The surface this binder covers on aspartyl-tRNA amidotransferase subunit B from Emdodecavirus has two parts. One is a basic stretch of lysine and arginine where a helix runs into a loop. The other is a helical face with exposed isoleucines bordered by acidic residues. A 65-residue minibinder lays its two helices across both. All structures and binding effects described here are computed predictions, and none is an experimental measurement.

Target sequence: MSTIYSKIKADFIGARKKRIQLNVSLLSTVIGEMDNEASRAKTGSKEVSDEVAIKVLKKFSSNLEEVINLSKNDIVRDGDPEIEKIIIDSYLPKQLTEDELRAAIKTSGFTSMKDIMAFLKANHAGLYDGKMASQIAKEFA

Starting binder sequence: SNYEKLDKFIEDFPEVIRGMLKGIREFHNAGVLNDKDVKELEEEILKILQAFEKILDIIVDKMEQ

In the binder's first helix, Tyr3, Leu6, Asp7 and Ile10 gather around target Arg19, while Arg18 and Arg25 pair with target Asp80 and Glu82. Nonpolar side chains from both helices cover target Ile83 and Ile86, and acidic residues late in the second helix meet target Lys17 and Lys18. This design is the first running best.

Trial 1 is P14F/E42W. Binder Pro14, in the first helix, only grazes target Asp80 and Ile83, and Glu42, in the second, rests on target Ile86. The variant scores far below the running best. It has no reliably predicted pose, so contacts cannot explain the drop or assign it to either change.

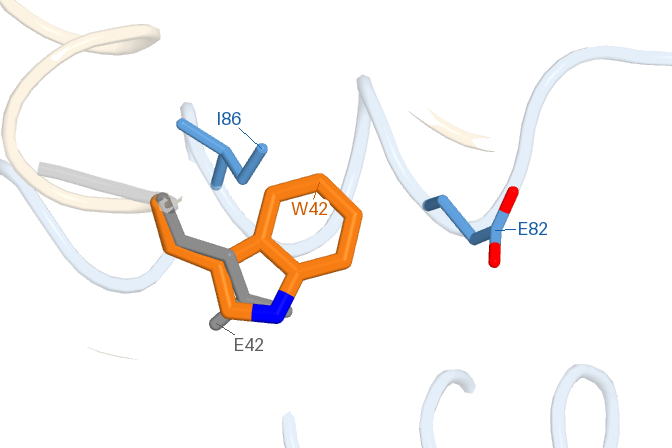
E42W near target Glu82 and Ile86, with the variant laid onto the earlier pose, the old side chain gray, the new one orange and target residues blue. These views use one predicted model apiece and draw its polar contacts as dashes; the discussion ignores those that don't recur across predictions.

Trial 2 makes L21F/L46D. In the binder's first helix Leu21 lies against target Glu82 and Ile86, and in the second Leu46 lies against target Ile86 and Ser90. Computed binding goes down sharply, and the binder's placement becomes uncertain. A carboxylate is probably costly to bury against an isoleucine, though the larger ring at position 21 may also contribute.

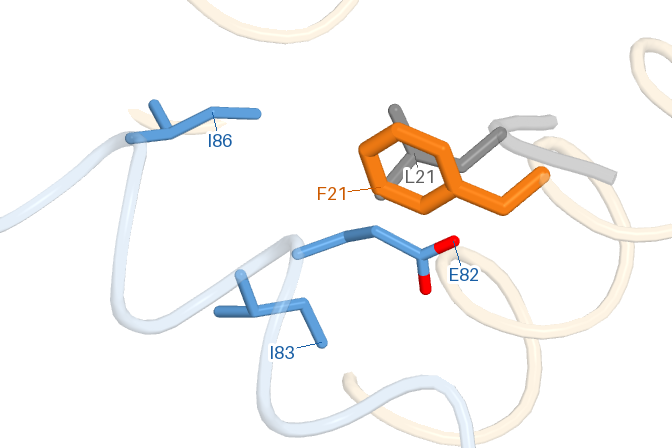
L21F with target Glu82, Ile83 and Ile86.

Trial 3, E53D/L56W, alters the second helix. Binder Glu53 touches target Lys18 and hydrogen-bonds to target Asn23, while binder Leu56 sits against target Lys18 and Ile20. The pair is predicted to weaken binding greatly. Asp53 forms a salt bridge with target Lys18 but loses the hydrogen bond, and Trp56 keeps the leucine's contacts while adding a hydrogen bond to that lysine's backbone. Binder Ile10 also moves from target Arg19 to Ile20. The new polar contacts may not repay the shorter reach of aspartate or the cost of accommodating tryptophan.

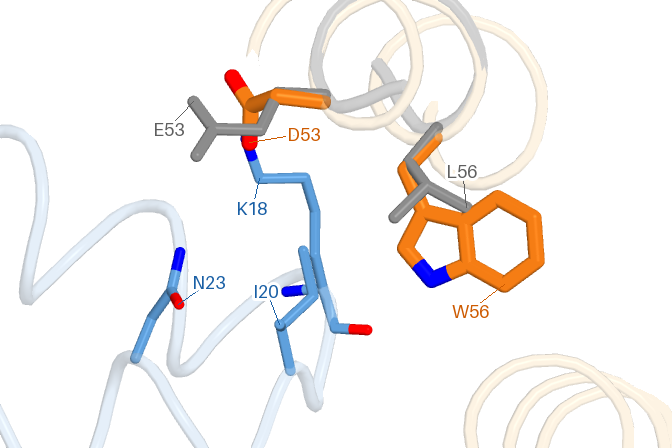
E53D/L56W with target Lys18, Ile20 and Asn23.

Trial 4 is I45E/L46M. These neighbors in the binder's second helix both cover target Ile86, and Leu46 also reaches target Ser90. The result is a much poorer predicted binder with no dependable pose. Placing a charge against the nonpolar patch is a plausible cause, but the methionine's effect cannot be separated from it.

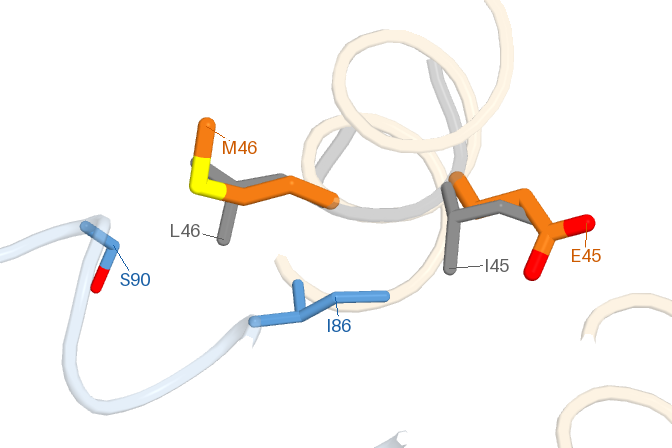
I45E/L46M beside target Ile86 and Ser90.

Trial 5 introduces Y3D/L46G. Binder Tyr3 leans on target Arg19, and binder Leu46 on target Ile86 and Ser90. The variant scores below the running best. Asp3 stays against the arginine and adds a salt bridge, whereas Gly46 hardly reaches target Ile86, and binder Asp57 loses its packing with target Lys18. Glycine removes nonpolar surface and tends to destabilize helices, which may outweigh the new charge pair.

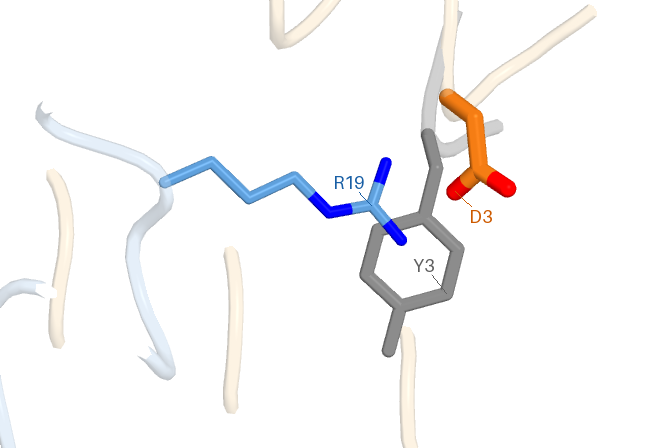
Y3D beside target Arg19.

Trial 6 is L6I/E53A. Binder Leu6 contacts target Arg19, and binder Glu53 spans target Lys18 and Asn23. The combination is computed to be strongly unfavorable, and no clear binding arrangement emerges. Alanine cannot make the glutamate's hydrogen bond, and β-branched isoleucine may fit differently from leucine, so either could matter.

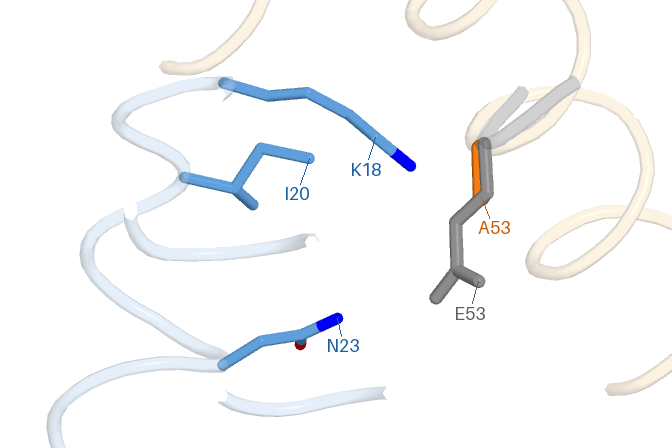
E53A with target Lys18, Ile20 and Asn23.

In trial 7, Y3N/D57N, the binder exchanges the tyrosine lying on target Arg19 and the aspartate that touches and salt-bridges target Lys18. Computed binding falls steeply, leaving the pose unresolved. The likely cost is a looser hold on the basic stretch, since asparagine offers neither a broad ring nor a negative charge.

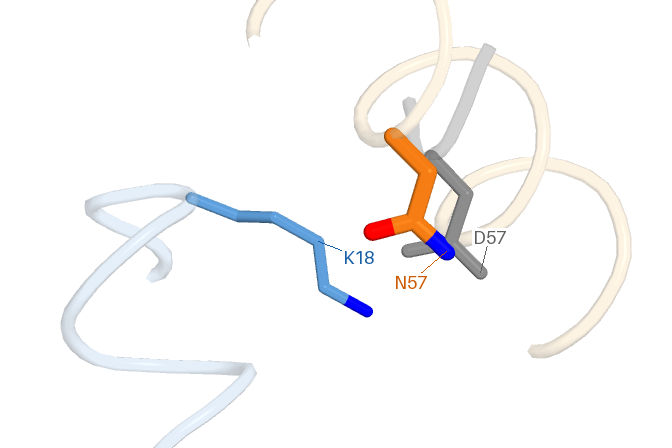
D57N beside target Lys18.

Trial 8 makes H28N/E42W. Binder His28, late in the first helix, has no lasting target contact, and binder Glu42 rests on target Ile86. The pair is predicted to strengthen binding, and both changes are carried forward in a new running best. Asn28 hydrogen-bonds to Lys72 in a target loop, and Trp42 spreads over target Glu82, Lys85 and Ile86. Binder Arg25 gains packing with target Lys72 and Arg77, and binder Leu21 shifts from target Ile86 to Ile83. Binder Leu49 and Asp57 lose packing with target Ile83 and Lys18, respectively. The indole's wider coverage and the new link to the loop plausibly both help, but neither is isolated, and trial 1 shows that E42W does not guarantee a gain.

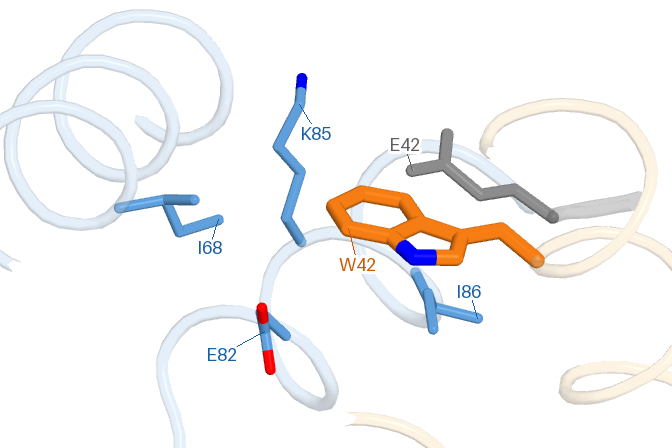
E42W with target Ile68, Glu82, Lys85 and Ile86.

Trial 9 applies I10M/L21Y to the binder's first helix. Ile10 touches target Arg19, and Leu21 now sits against target Glu82 and Ile83. The variant scores far below the running best and cannot be placed with confidence. Together with trial 2, this suggests limited room for an aromatic ring at position 21, although each ring arrives with a second change.

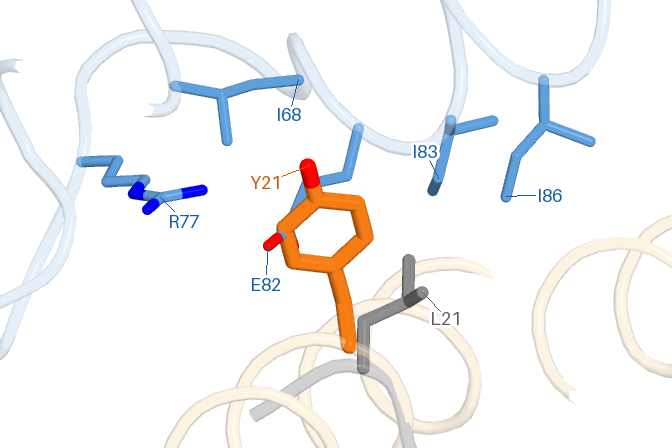
L21Y, laid onto the earlier pose, with target Ile68, Arg77, Glu82, Ile83 and Ile86.

Trial 10 is L6Q/L46Q. The first of these binder leucines meets target Arg19, and the second meets target Ile86 and Ser90. Computed binding goes down by a wide margin, and the model settles on no trustworthy pose. Glutamine is close to leucine in size but polar, so the pair probably erodes nonpolar packing on both parts of the site.

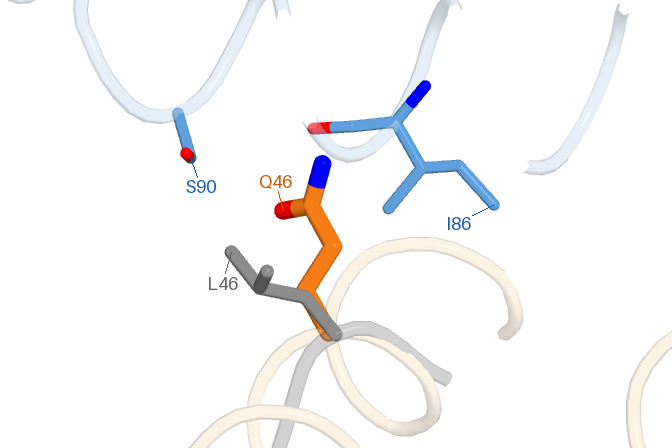
L46Q, laid onto the earlier pose, with target Ile86 and Ser90.

Trial 11 introduces R25K/D57L. Binder Arg25 salt-bridges target Glu82, hydrogen-bonds to the backbone of target Lys72, and lies against both that lysine and the like-charged target Arg77. Binder Asp57 pairs with target Lys18. The changes are computed to be highly unfavorable, and the new contacts cannot be read reliably. Lysine keeps the charge but may not bridge several partners as a guanidinium group can, and leucine cannot replace the aspartate's salt bridge.

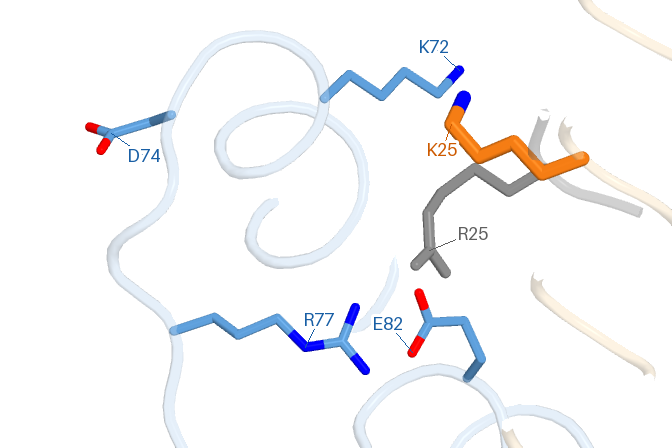
R25K with target Lys72, Asp74, Arg77 and Glu82.

Trial 12, Y3E/L46G, returns to binder Tyr3 on target Arg19 and binder Leu46 on target Ile86 and Ser90. This is a far poorer predicted binder. Glu3 finds no persistent partner, and Gly46 only brushes target Ile86. Binder Trp42 gains contact with target Ile68 and binder Glu53 pairs with target Lys18, but binder Leu21 loses its packing with target Ile83, as does binder Arg25 with target Lys72 and Arg77. As in trial 5, an acid at position 3 appears unable to make up for the missing leucine, and losing the tyrosine may carry its own cost.

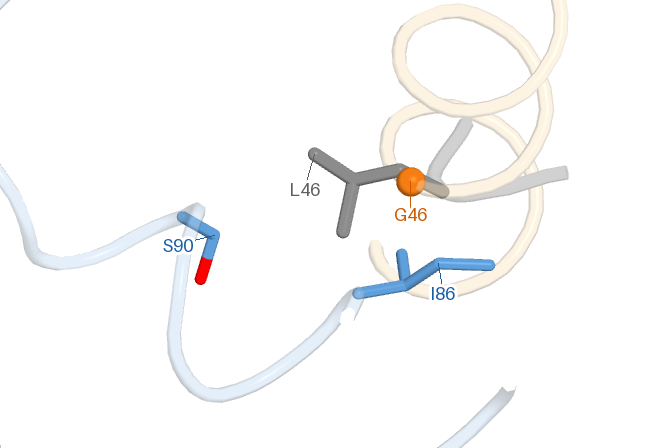
L46G beside target Ile86 and Ser90.

Trial 13 is R18W/R25K. Binder Arg18 touches and salt-bridges target Asp80, while binder Arg25 links target Glu82 with the loop around target Lys72. Binding is predicted to weaken markedly, with no well-defined pose. Both arginines facing the target's acids are replaced at once, which likely disrupts the pairing along that edge.

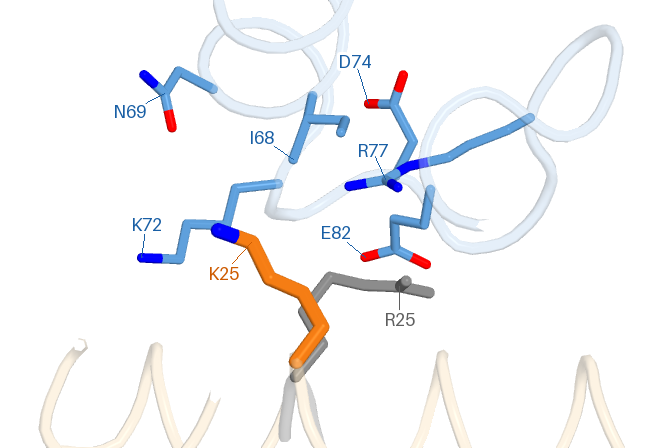
R25K, laid onto the earlier pose, with target Ile68, Asn69, Lys72, Asp74, Arg77 and Glu82.

Trial 14 makes L6F/E53R. Binder Leu6 lies on target Arg19, and binder Glu53 contacts target Lys18 and Asn23. The variant scores far below the running best, and its pose shifts. Arg53 finds different target partners, touching Lys7 and Tyr91, pairing with Asp11 and hydrogen-bonding to Ser90. Phe6 has no stable contact, and binder Tyr3 and Ile10 also leave target Arg19, with Ile10 moving to target Ile20. Reversing a charge beside the basic stretch may displace the binder, and the new contacts seem not to compensate for those lost.

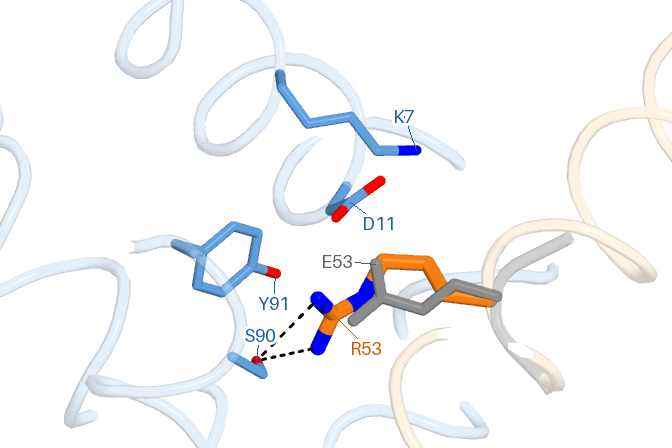
E53R, with the old binder laid onto the new pose, near target Lys7, Asp11, Ser90 and Tyr91.

Trial 15 is I10W/D57R. Binder Ile10 rests against target Arg19, and binder Asp57 forms a salt bridge with target Lys18. Computed binding drops heavily, and the binder's position is left in doubt. Arginine would put a positive charge next to the lysine, a likely source of repulsion, while tryptophan may crowd the group around target Arg19.

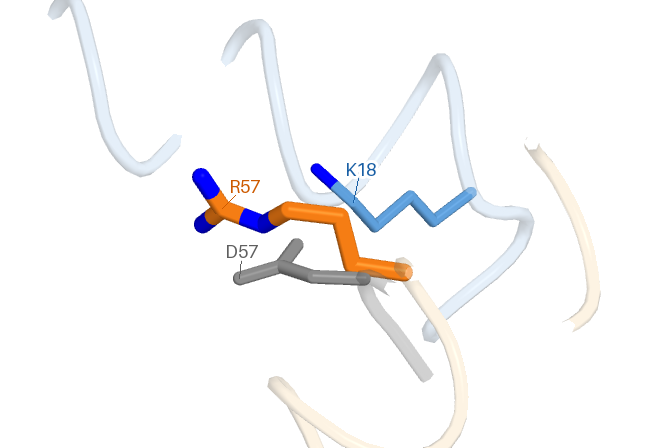
D57R beside target Lys18.

Trial 16 introduces L46F/E64R. Binder Leu46 covers target Ile86 and Ser90, and Glu64, at the end of the binder's second helix, makes only glancing contact with target Lys17 in the running best. The pair is computed to be strongly unfavorable. Both new residues keep much the same contacts, so the local picture does not explain the result. Farther away, binder Asn28 loses its hydrogen bond to target Lys72, and binder Asn29 and Arg25 lose packing with target Lys72 and Arg77, respectively. The larger ring may nudge the binder off that loop, or the reversed charge may be at fault.

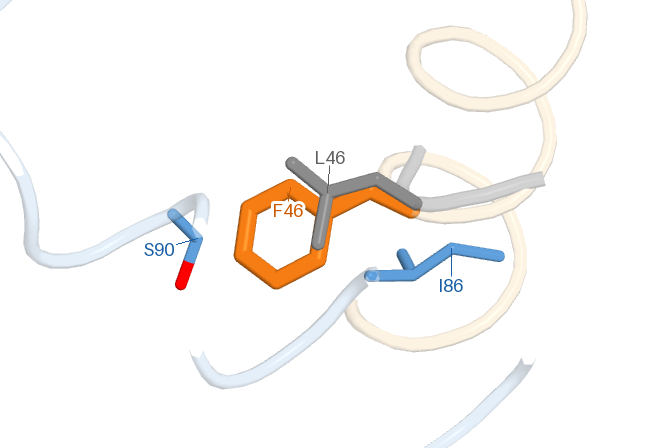
L46F beside target Ile86 and Ser90.

Trial 17 is P14F/N34S. Neither binder Pro14 nor Asn34, in the loop between the binder's helices, holds a consistent target contact in the running best. Computed binding goes up, and both changes are kept. Phe14 reaches target Ile20, Leu22 and Ile83, while Ser34 still has no regular partner. Binder Arg25 and Val60 lose packing with target Arg77 and Lys18, respectively, and binder Asn29 loses a hydrogen bond to target Asn73. A ring filling the nonpolar space between the two parts of the site is a plausible reason for the gain, though an effect of serine on the binder's loop cannot be excluded.

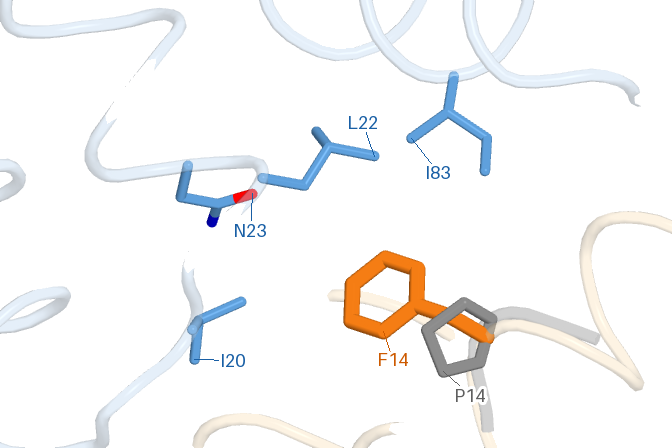
P14F with target Ile20, Leu22, Asn23 and Ile83.

The best design overall carries P14F/H28N/N34S/E42W. It is a far better predicted binder than the start, and its interface is modelled with confidence. It includes both changes from trial 1, which score far below the start as a pair, so their value appears to depend on H28N, N34S or both.

Final binder sequence: SNYEKLDKFIEDFFEVIRGMLKGIREFNNAGVLSDKDVKELWEEILKILQAFEKILDIIVDKMEQ

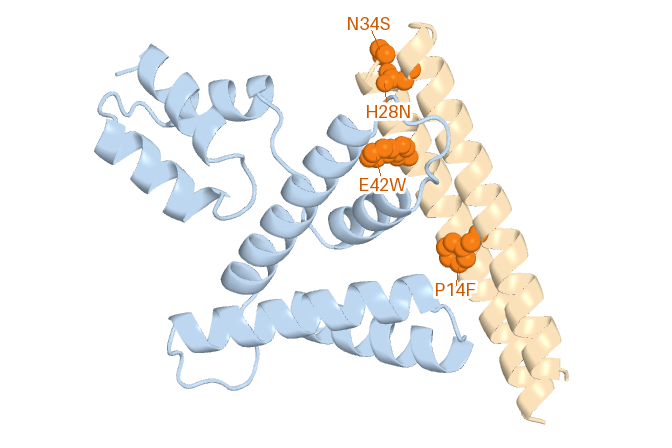
The whole final complex, with the target pale blue, the binder pale orange and the side chains that differ from the start as orange spheres.

On this target, the predictions favor a nonpolar center with matched charges on either side. In the center, binder Phe14 joins target Ile20, Leu22 and Ile83, binder Ile17 and Leu21 add cover on target Ile83, and binder Trp42, Ile45 and Leu46 surround target Ile86. Large aromatic side chains suit positions 14 and 42 in the company of Asn28 and Ser34, whereas leucine remains the favored residue at 21 and 46.

Along the basic stretch, the predictions favor keeping binder Tyr3, Leu6, Asp7 and Ile10 around target Arg19, with binder Leu56 and Val60 against target Lys18 and Lys17. Binder Glu53 has the length to reach target Asn23, and binder Asp57, Asp61 and Glu64 supply acids for the two lysines. On the opposite side, binder Arg18 and Arg25 pair with target Asp80 and Glu82, and the small amides of binder Asn28 and Asn29 hydrogen-bond to target Lys72.

The predictions disfavor variants with polar residues at binder positions 45 or 46, glycine at 46, or aromatic rings at 6, 10, 18, 21, 46 or 56. They also disfavor lysine in place of Arg25, a shorter acid at 53, and loss or reversal of charge at 53 or 57. Because every trial pairs two changes, these cautions apply most firmly to the combinations tried. An added salt bridge is a poor guide by itself, since several variants gain one while losing existing packing and still score below the running best.